Designing a minibinder against a bacterial DUF3303 protein

Our target is a bacterial protein containing a DUF3303 domain, and the sequence we use may cover just one domain of it. The site is mostly helical, with hydrophobic side chains flanked by charged ones.

Here is the target: MQFFVVTCVVPSETQDEGYTAFIKYMEDGALMDKFEGFELVARLHMPESGELCIICKAADNKALFKHFMFWRSAFGCEFLYRPALTCAEMVEMQKLHNSEMESKGF

And here is our starting binder, 77 residues long: MSESEEVLARLEAGDDSLEVLDEAFEAFRRDVDESELDSGLSIAFRRYDKYFDRGDLERMEVVAEFAKILARAVRDQ

Computed backbone of the complex, before any changes:
Amino acid sequence: MQFFVVTCVVPSETQDEGYTAFIKYMEDGALMDKFEGFELVARLHMPESGELCIICKAADNKALFKHFMFWRSAFGCEFLYRPALTCAEMVEMQKLHNSEMESKGF
Amino acid sequence: MSESEEVLARLEAGDDSLEVLDEAFEAFRRDVDESELDSGLSIAFRRYDKYFDRGDLERMEVVAEFAKILARAVRDQ
């Protein structure tokens, strides 16, 4: 599964009812936080600006969308998905890049 | 028995026809029973999860709108 950093903007028009629904969603066991192909690492809320920052792992776009699409559909939340690498993954990628550049004479 | 209670009972019994979902909308618009709001939201989350796995975009949209109306009603209590 790949890491993603996801930023969310909650429209001011729906923020109160969205977070009211979120209370019940969490009380019901957060059904769309835990399923095959998806792992929630962190979800942090910044209510002063109506934003969230989410760190998660997803196997594919369908798994990623299952976690977020309810909130977009119901409350108009907007999501920006950015694939991300761990420190170990970034080191491995850079070593491969360096090796490839060396073999091509760069 | 309120109109919203009757519609929730049909949804709990497993009826997922678009007609019943639309009737749920209209029942909650006309006669919001505060005792049914939490149950309605719980059903909406479960139904959205089901319809997403099934790829049923139309029912997903209906249920999301239903959840929005219910959340607004809970907020206004």
């Amino acid at each position: 599964m790949q890491f993603f950093v996801v930023t969310c903007v909650v429209p001011s028009e729906t923020q109160d009812e969205g977070y009211t629904a979120f209370i019940k969603y969490m009380e019901d066991g957060a059904l769309m936080d835990k399923f095959e192909g998806f792992e929630l690492v962190a979800r942090l809320h910044m209510p002063e600006s109506g934003e969230l920052c989410i760190i998660c792992k997803a196997a594919d776009n369908k798994a990623l969308f299952k976690h977020f699409m309810f909130w977009r559909s119901a409350f108009g939340c907007e999501f920006l998905y950015r694939p991300a690498l761990t420190c170990a993954e970034m080191v491995e990628m850079q070593k491969l890049h360096n090796s490839e550049m060396e073999s091509k004479g760069f | 028995m309120s109109e919203s209670e009757e519609v929730l009972a049909r949804l709990e019994a497993g009826d997922d026809s678009l007609e019943v979902l639309d009737e749920a909308f209209e029942a909650f618009r006309r006669d919001v029973d505060e005792s049914e709001l939490d149950s309605g939201l719980s059903i909406a989350f479960r139904r959205y999860d089901k319809y997403f796995d099934r790829g049923d975009l139309e029912r997903m949209e209906v249920v999301a709108e239903f959840a929005k109306i219910l959340a607004r009603a809970v907020r206004d209590q």

Every structure and binding effect that follows comes from computation, with nothing measured in a laboratory.

The binder meets the target with its third and fourth helices. From helix 3, Phe45, Tyr48 and Phe52 lie along a target surface that includes Tyr25, Phe65, Met69 and Phe70. Helix 4 presents Ala64, Ala67 and Ala71, followed by arginines that pair with the target's Glu17. We compare each design with the running best, initially this starting sequence.

We begin with Ala64→Gln, which is predicted to bind worse. In helix 4, the alanine sits against the target's Ser73 and Ala74. Glutamine trades Ala74 for Phe70, and the binder's Tyr48 loses its hydrogen bonds to Ser73 and the Met69 backbone. The longer side chain probably crowds this spot, and we keep alanine.

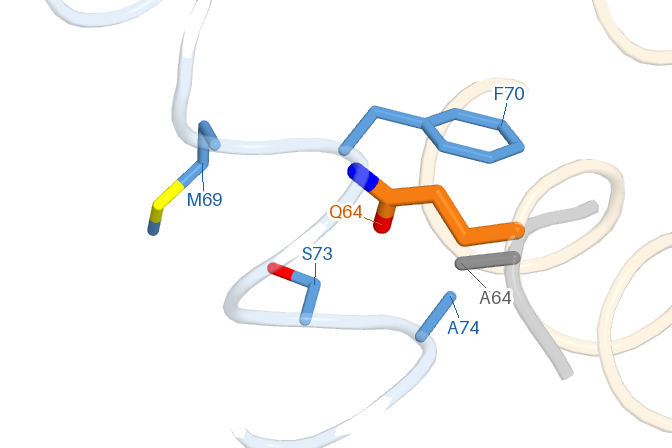
Ala64→Gln beside target Met69, Phe70, Ser73 and Ala74, with the old side chain gray, the new one orange and the target's residues blue. These views use one predicted model apiece and draw its polar contacts as dashes; the text counts only contacts that most of the models share.

Leu41→Phe/Tyr48→Gln, both in helix 3, gives a predicted loss. Phe41 keeps leucine's contact with the target's Lys24 and adds Ala21. Gln48 still touches Phe70, but gives up tyrosine's hydrogen bonds and its packing against Met69. Losing the ring is a plausible cause, though this pair alone cannot tell us. Neither mutation stays.

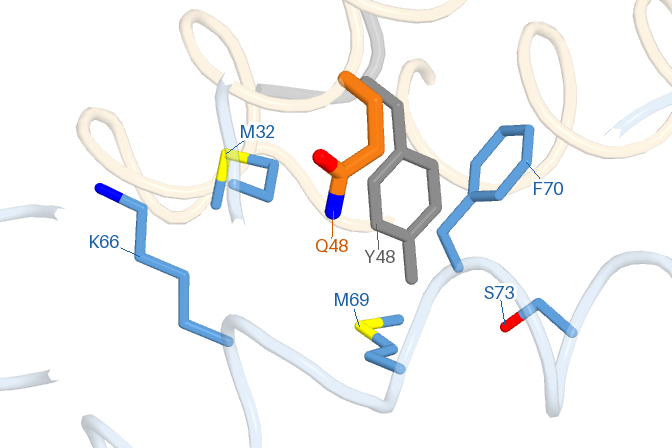
Tyr48→Gln with target Met32, Lys66, Met69, Phe70 and Ser73.

Val74→Lys is predicted to boost binding. Near the end of helix 4, valine and lysine both rest on the target's Thr20, so the contacts offer no clear explanation. Lysine suits a helix better than valine does, and its charge may complement the target's nearby Asp16 and Glu17, although it forms no salt bridge. This becomes the running best.

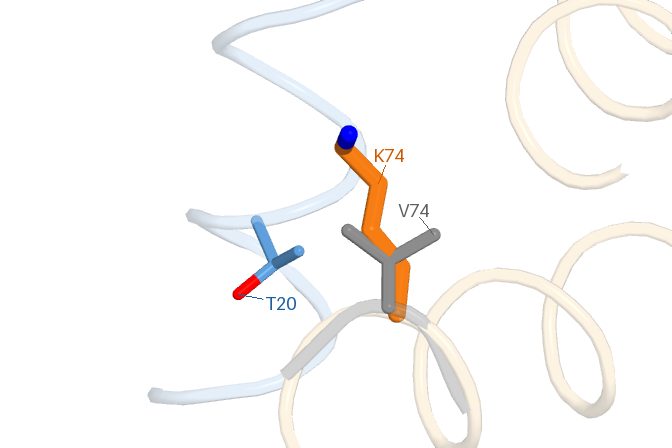
Val74→Lys next to target Thr20.

With Leu57→Arg, predicted binding is essentially unchanged. Neither side chain at this helix 4 position makes lasting contact with the target, and leucine stays.

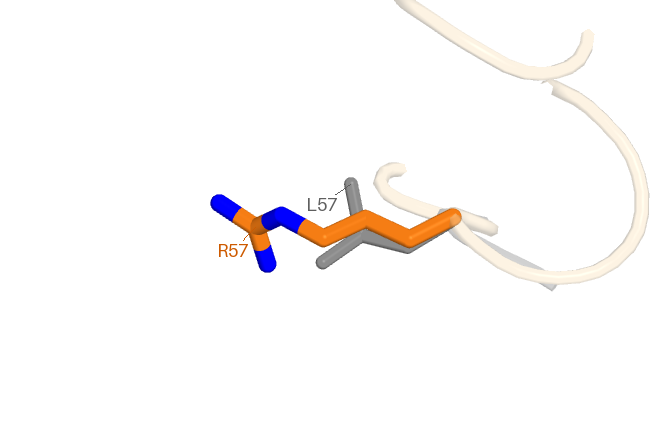
Leu57→Arg, with no target residue close enough to draw.

Lys68→Arg makes little predicted difference. Both long, positive side chains lie against the target's Ala74 and Phe75, so arginine appears to do the job lysine already does in helix 4. We retain lysine.

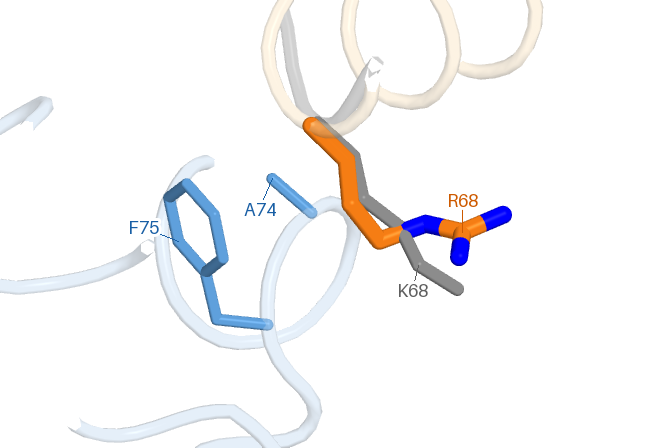
Lys68→Arg against target Ala74 and Phe75.

For Ile69→Val, the prediction is about level. The mutation trims a methyl group from a helix 4 residue that has no steady hold on the target before or after, and we leave it behind.

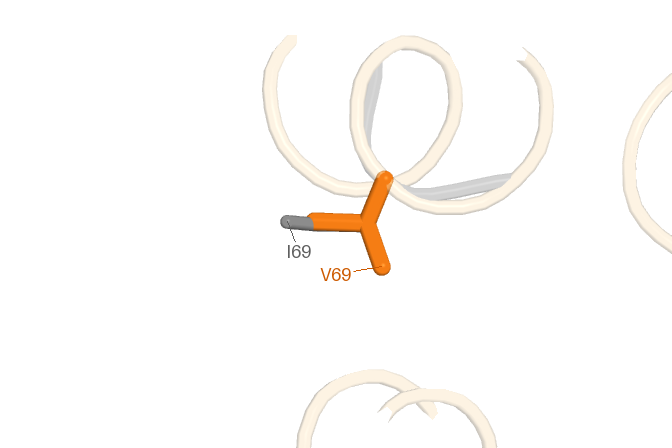
Ile69→Val, with no target residue near enough to show.

Leu41→Phe on its own is predicted to bind about as well as the running best. The ring again adds the target's Ala21 to Lys24, but the binder's Phe45 and Ala71 lose Ala21, so the packing seems merely to change hands. We keep leucine. Although the background now includes Lys74, this result points to Tyr48→Gln as the likelier cause of the earlier paired loss.

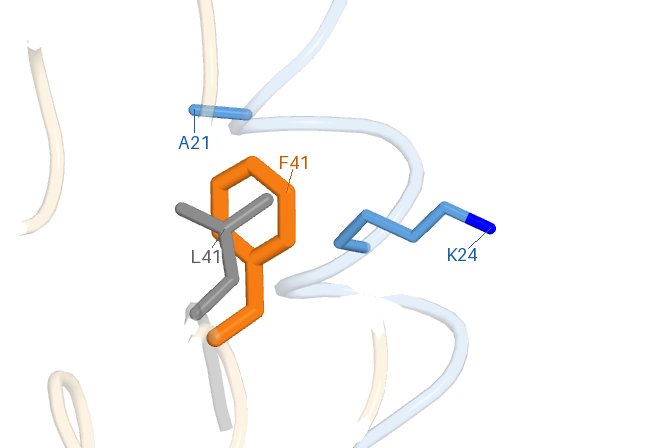
Leu41→Phe beside target Ala21 and Lys24.

Asp49→Gln/Lys68→Arg brings no appreciable predicted change. In helix 3, Gln49 exchanges aspartate's salt bridge to the target's Lys66 for contact with Met32, while Arg68 keeps lysine's partners. Since Arg68 alone is neutral, that salt bridge looks replaceable, perhaps because the binder's Asp53 also pairs with Lys66. The running best stands.

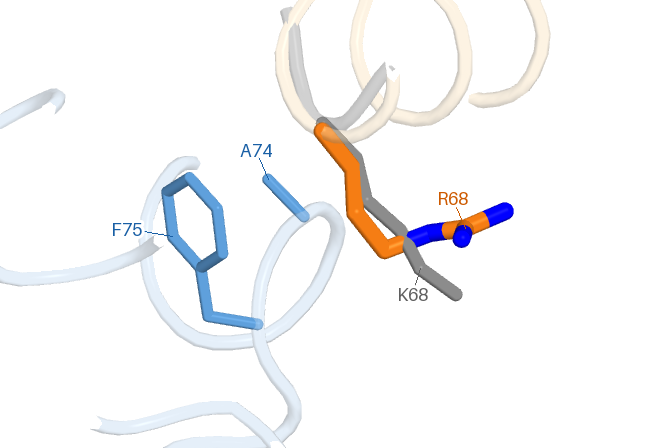
Lys68→Arg with target Ala74 and Phe75.

Glu5→Arg/Tyr48→Phe yields a predicted gain. Position 5, in helix 1, has no stable target contact with either side chain. In the running best, Tyr48 touches the target's Met32, Met69 and Phe70 and hydrogen bonds to the backbone of the latter two. Phe48 keeps only the packing on Met69 and Phe70, while the binder's Glu61 gains a hydrogen bond to Ser73.

A plain ring may suit this greasy patch, and the charge reversal could act through the binder's fold or overall charge. We cannot separate their effects, and both mutations go forward.

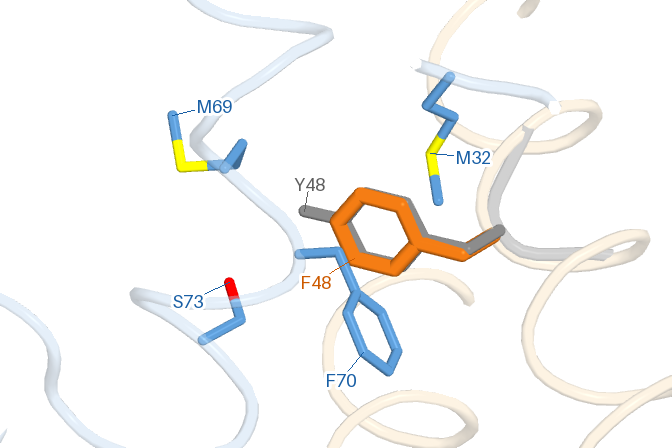
Tyr48→Phe among target Met32, Met69, Phe70 and Ser73.

On this new background, Lys68→Arg leaves predicted binding much as it is. Arginine covers the target's Ala74 and Phe75 just as lysine does, and is not adopted.

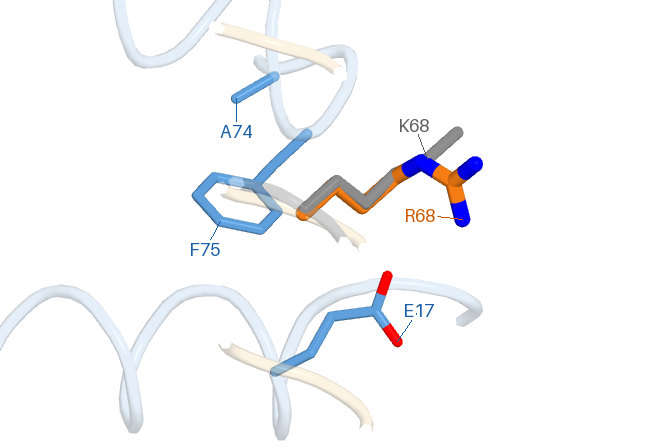
Lys68→Arg near target Glu17, Ala74 and Phe75.

Ala9→Arg/Lys68→Arg is also predicted to be neutral. Position 9 in helix 1 does not engage the target in either form, and position 68 keeps its usual contacts. Extra positive charge is evidently not enough here, and we take neither mutation.

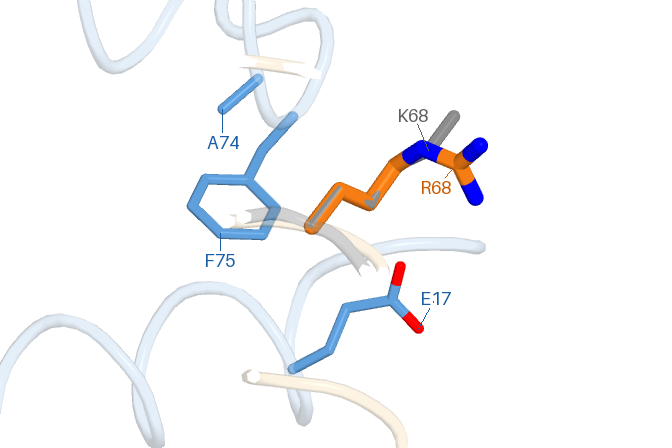
Lys68→Arg alongside target Glu17, Ala74 and Phe75.

Glu61→Arg has no clear predicted effect. This helix 4 position loses its hydrogen bond to the target's Ser73, and arginine finds no lasting partner, while the binder's Phe48 picks up contact with that serine. The bond therefore seems dispensable, though glutamate remains in the running best.

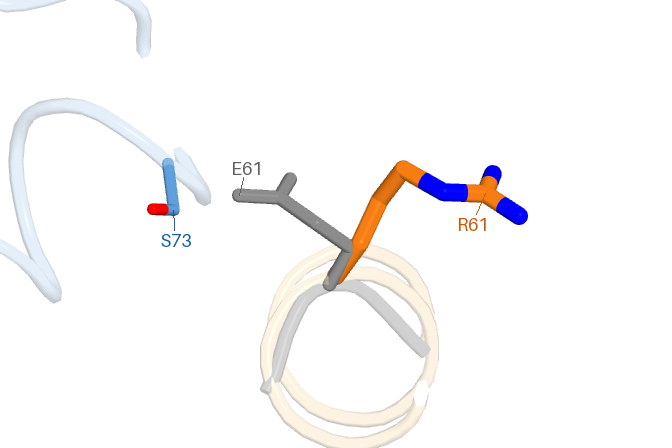
Glu61→Arg near target Ser73.

Phe52→Leu is predicted to diminish binding sharply. From helix 3, the phenylalanine spreads across the target's Lys62, Phe65, Lys66 and Met69, whereas leucine holds only Lys66. The binder's Met60 now reaches Met69, but that apparently cannot compensate. A broad ring can cover both hydrophobic residues and the carbon stems of lysines, and leucine is probably too small to do so. Phenylalanine stays.

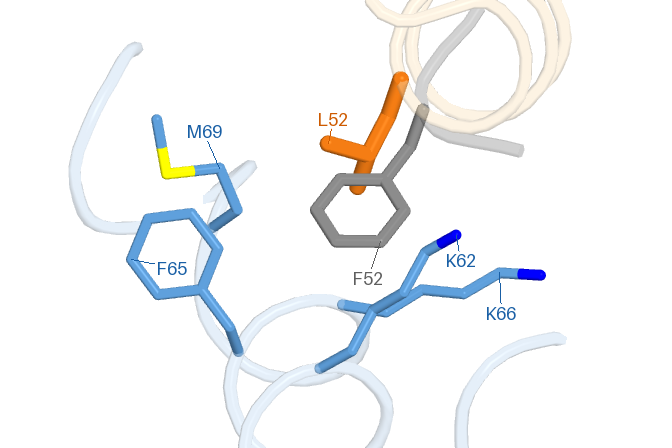
Phe52→Leu facing target Lys62, Phe65, Lys66 and Met69.

Ala27→Val is predicted to bind better. This helix 2 residue has no steady target contact as alanine or valine. Elsewhere, the binder's Phe48 gains contact with the target's Ser73, and Glu61 loses its hydrogen bond there. A similar exchange accompanies the neutral Glu61→Arg, so it hardly explains the gain. Valine might improve packing within the binder, but that is a guess. We carry it forward.

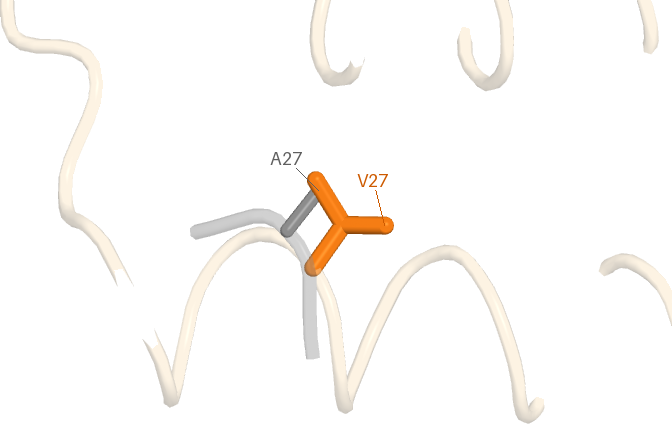
Ala27→Val, with no target residue within drawing range.

Ala64→Leu produces a large predicted loss. Like glutamine, leucine touches the target's Phe70 and Ser73 and loses Ala74. Over in helix 3, the binder's Phe48 comes away from Ser73, and Asp49 from the target's Leu31 and Met32. Both a polar and a hydrophobic replacement fare worse here, which suggests that size is the problem. We hold on to alanine.

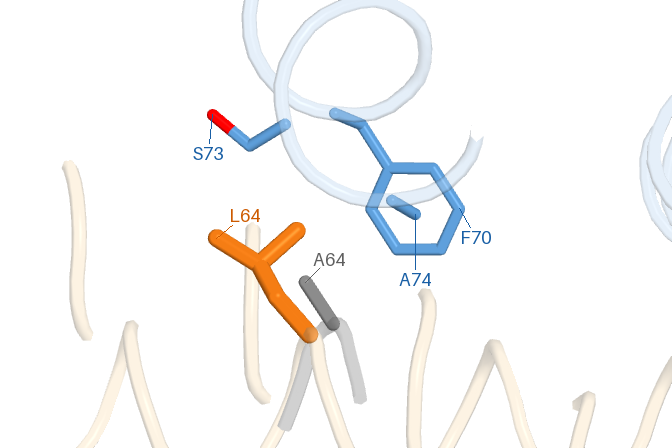
Ala64→Leu against target Phe70, Ser73 and Ala74.

With Ala71→Ile, the design is predicted to bind far worse. This helix 4 alanine nestles among the target's Glu17, Ala21 and Phe75. Isoleucine keeps Glu17 and Ala21 but swaps Phe75 for Thr20. The binder's Lys68 also loses Phe75, and Asp49 loses Leu31 and Met32. The branched side chain likely shifts the helix out of its close fit, despite a new salt bridge from binder Arg75 to target Asp16. Alanine remains.

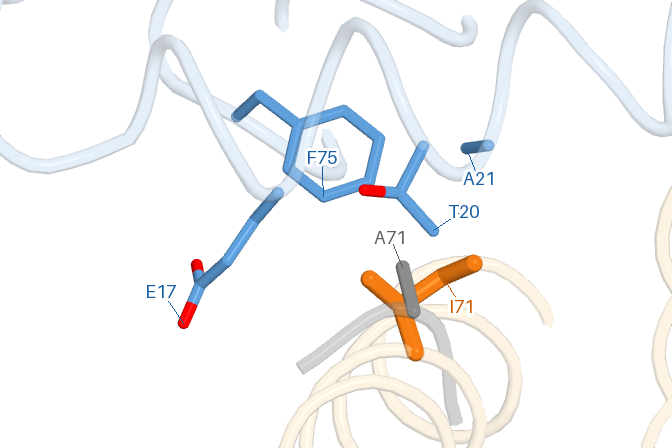
Ala71→Ile among target Glu17, Thr20, Ala21 and Phe75.

Arg46→Phe leaves predicted binding about the same. Either side chain only grazes the target's Leu31 from helix 3, so the ring presumably has little surface to bury. We keep arginine.

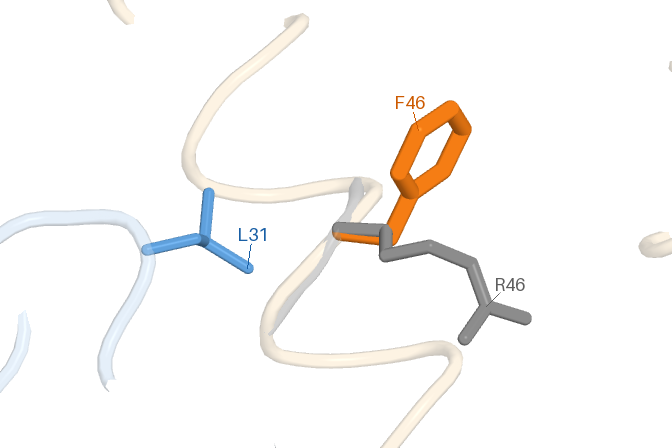
Arg46→Phe near target Leu31.

The best design overall carries Glu5→Arg/Ala27→Val/Tyr48→Phe/Val74→Lys. It is predicted to bind far better than the start, and its interface is modelled with confidence.

Here is its sequence: MSESREVLARLEAGDDSLEVLDEAFEVFRRDVDESELDSGLSIAFRRFDKYFDRGDLERMEVVAEFAKILARAKRDQ

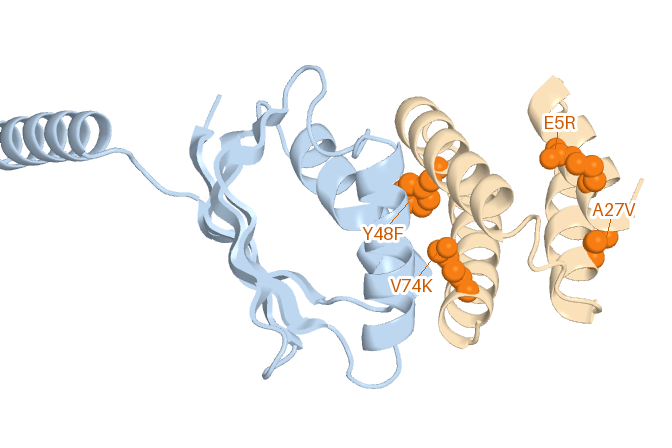
The final complex, with the target pale blue, the binder pale orange and the side chains that differ from the start as orange spheres.

So what does this target want? The predictions favor aromatic rings along binder helix 3. Phe52 covers the target's Phe65, Met69 and neighboring lysines, and has the most direct support. Phe48 lies on Met69 and Phe70, where a ring seems useful and a hydroxyl unnecessary. Phe45 spans Ala21, Lys24, Tyr25 and Phe70, although we never vary it.

On helix 4, the predictions favor small side chains at positions 64 and 71, lysine over valine at 74, and either lysine or arginine at 68. Around this core, the final model pairs binder Asp49 and Asp53 with target Lys66, and binder Arg72 and Arg75 with target Glu17. Away from the interface, Val27 is favored, and Arg5 has support only together with Phe48. The changes to avoid, by these predictions, are shrinking the ring at 52, probably placing glutamine at 48, and adding bulk at 64 or 71, where alanine appears to let the helix lie close to the target.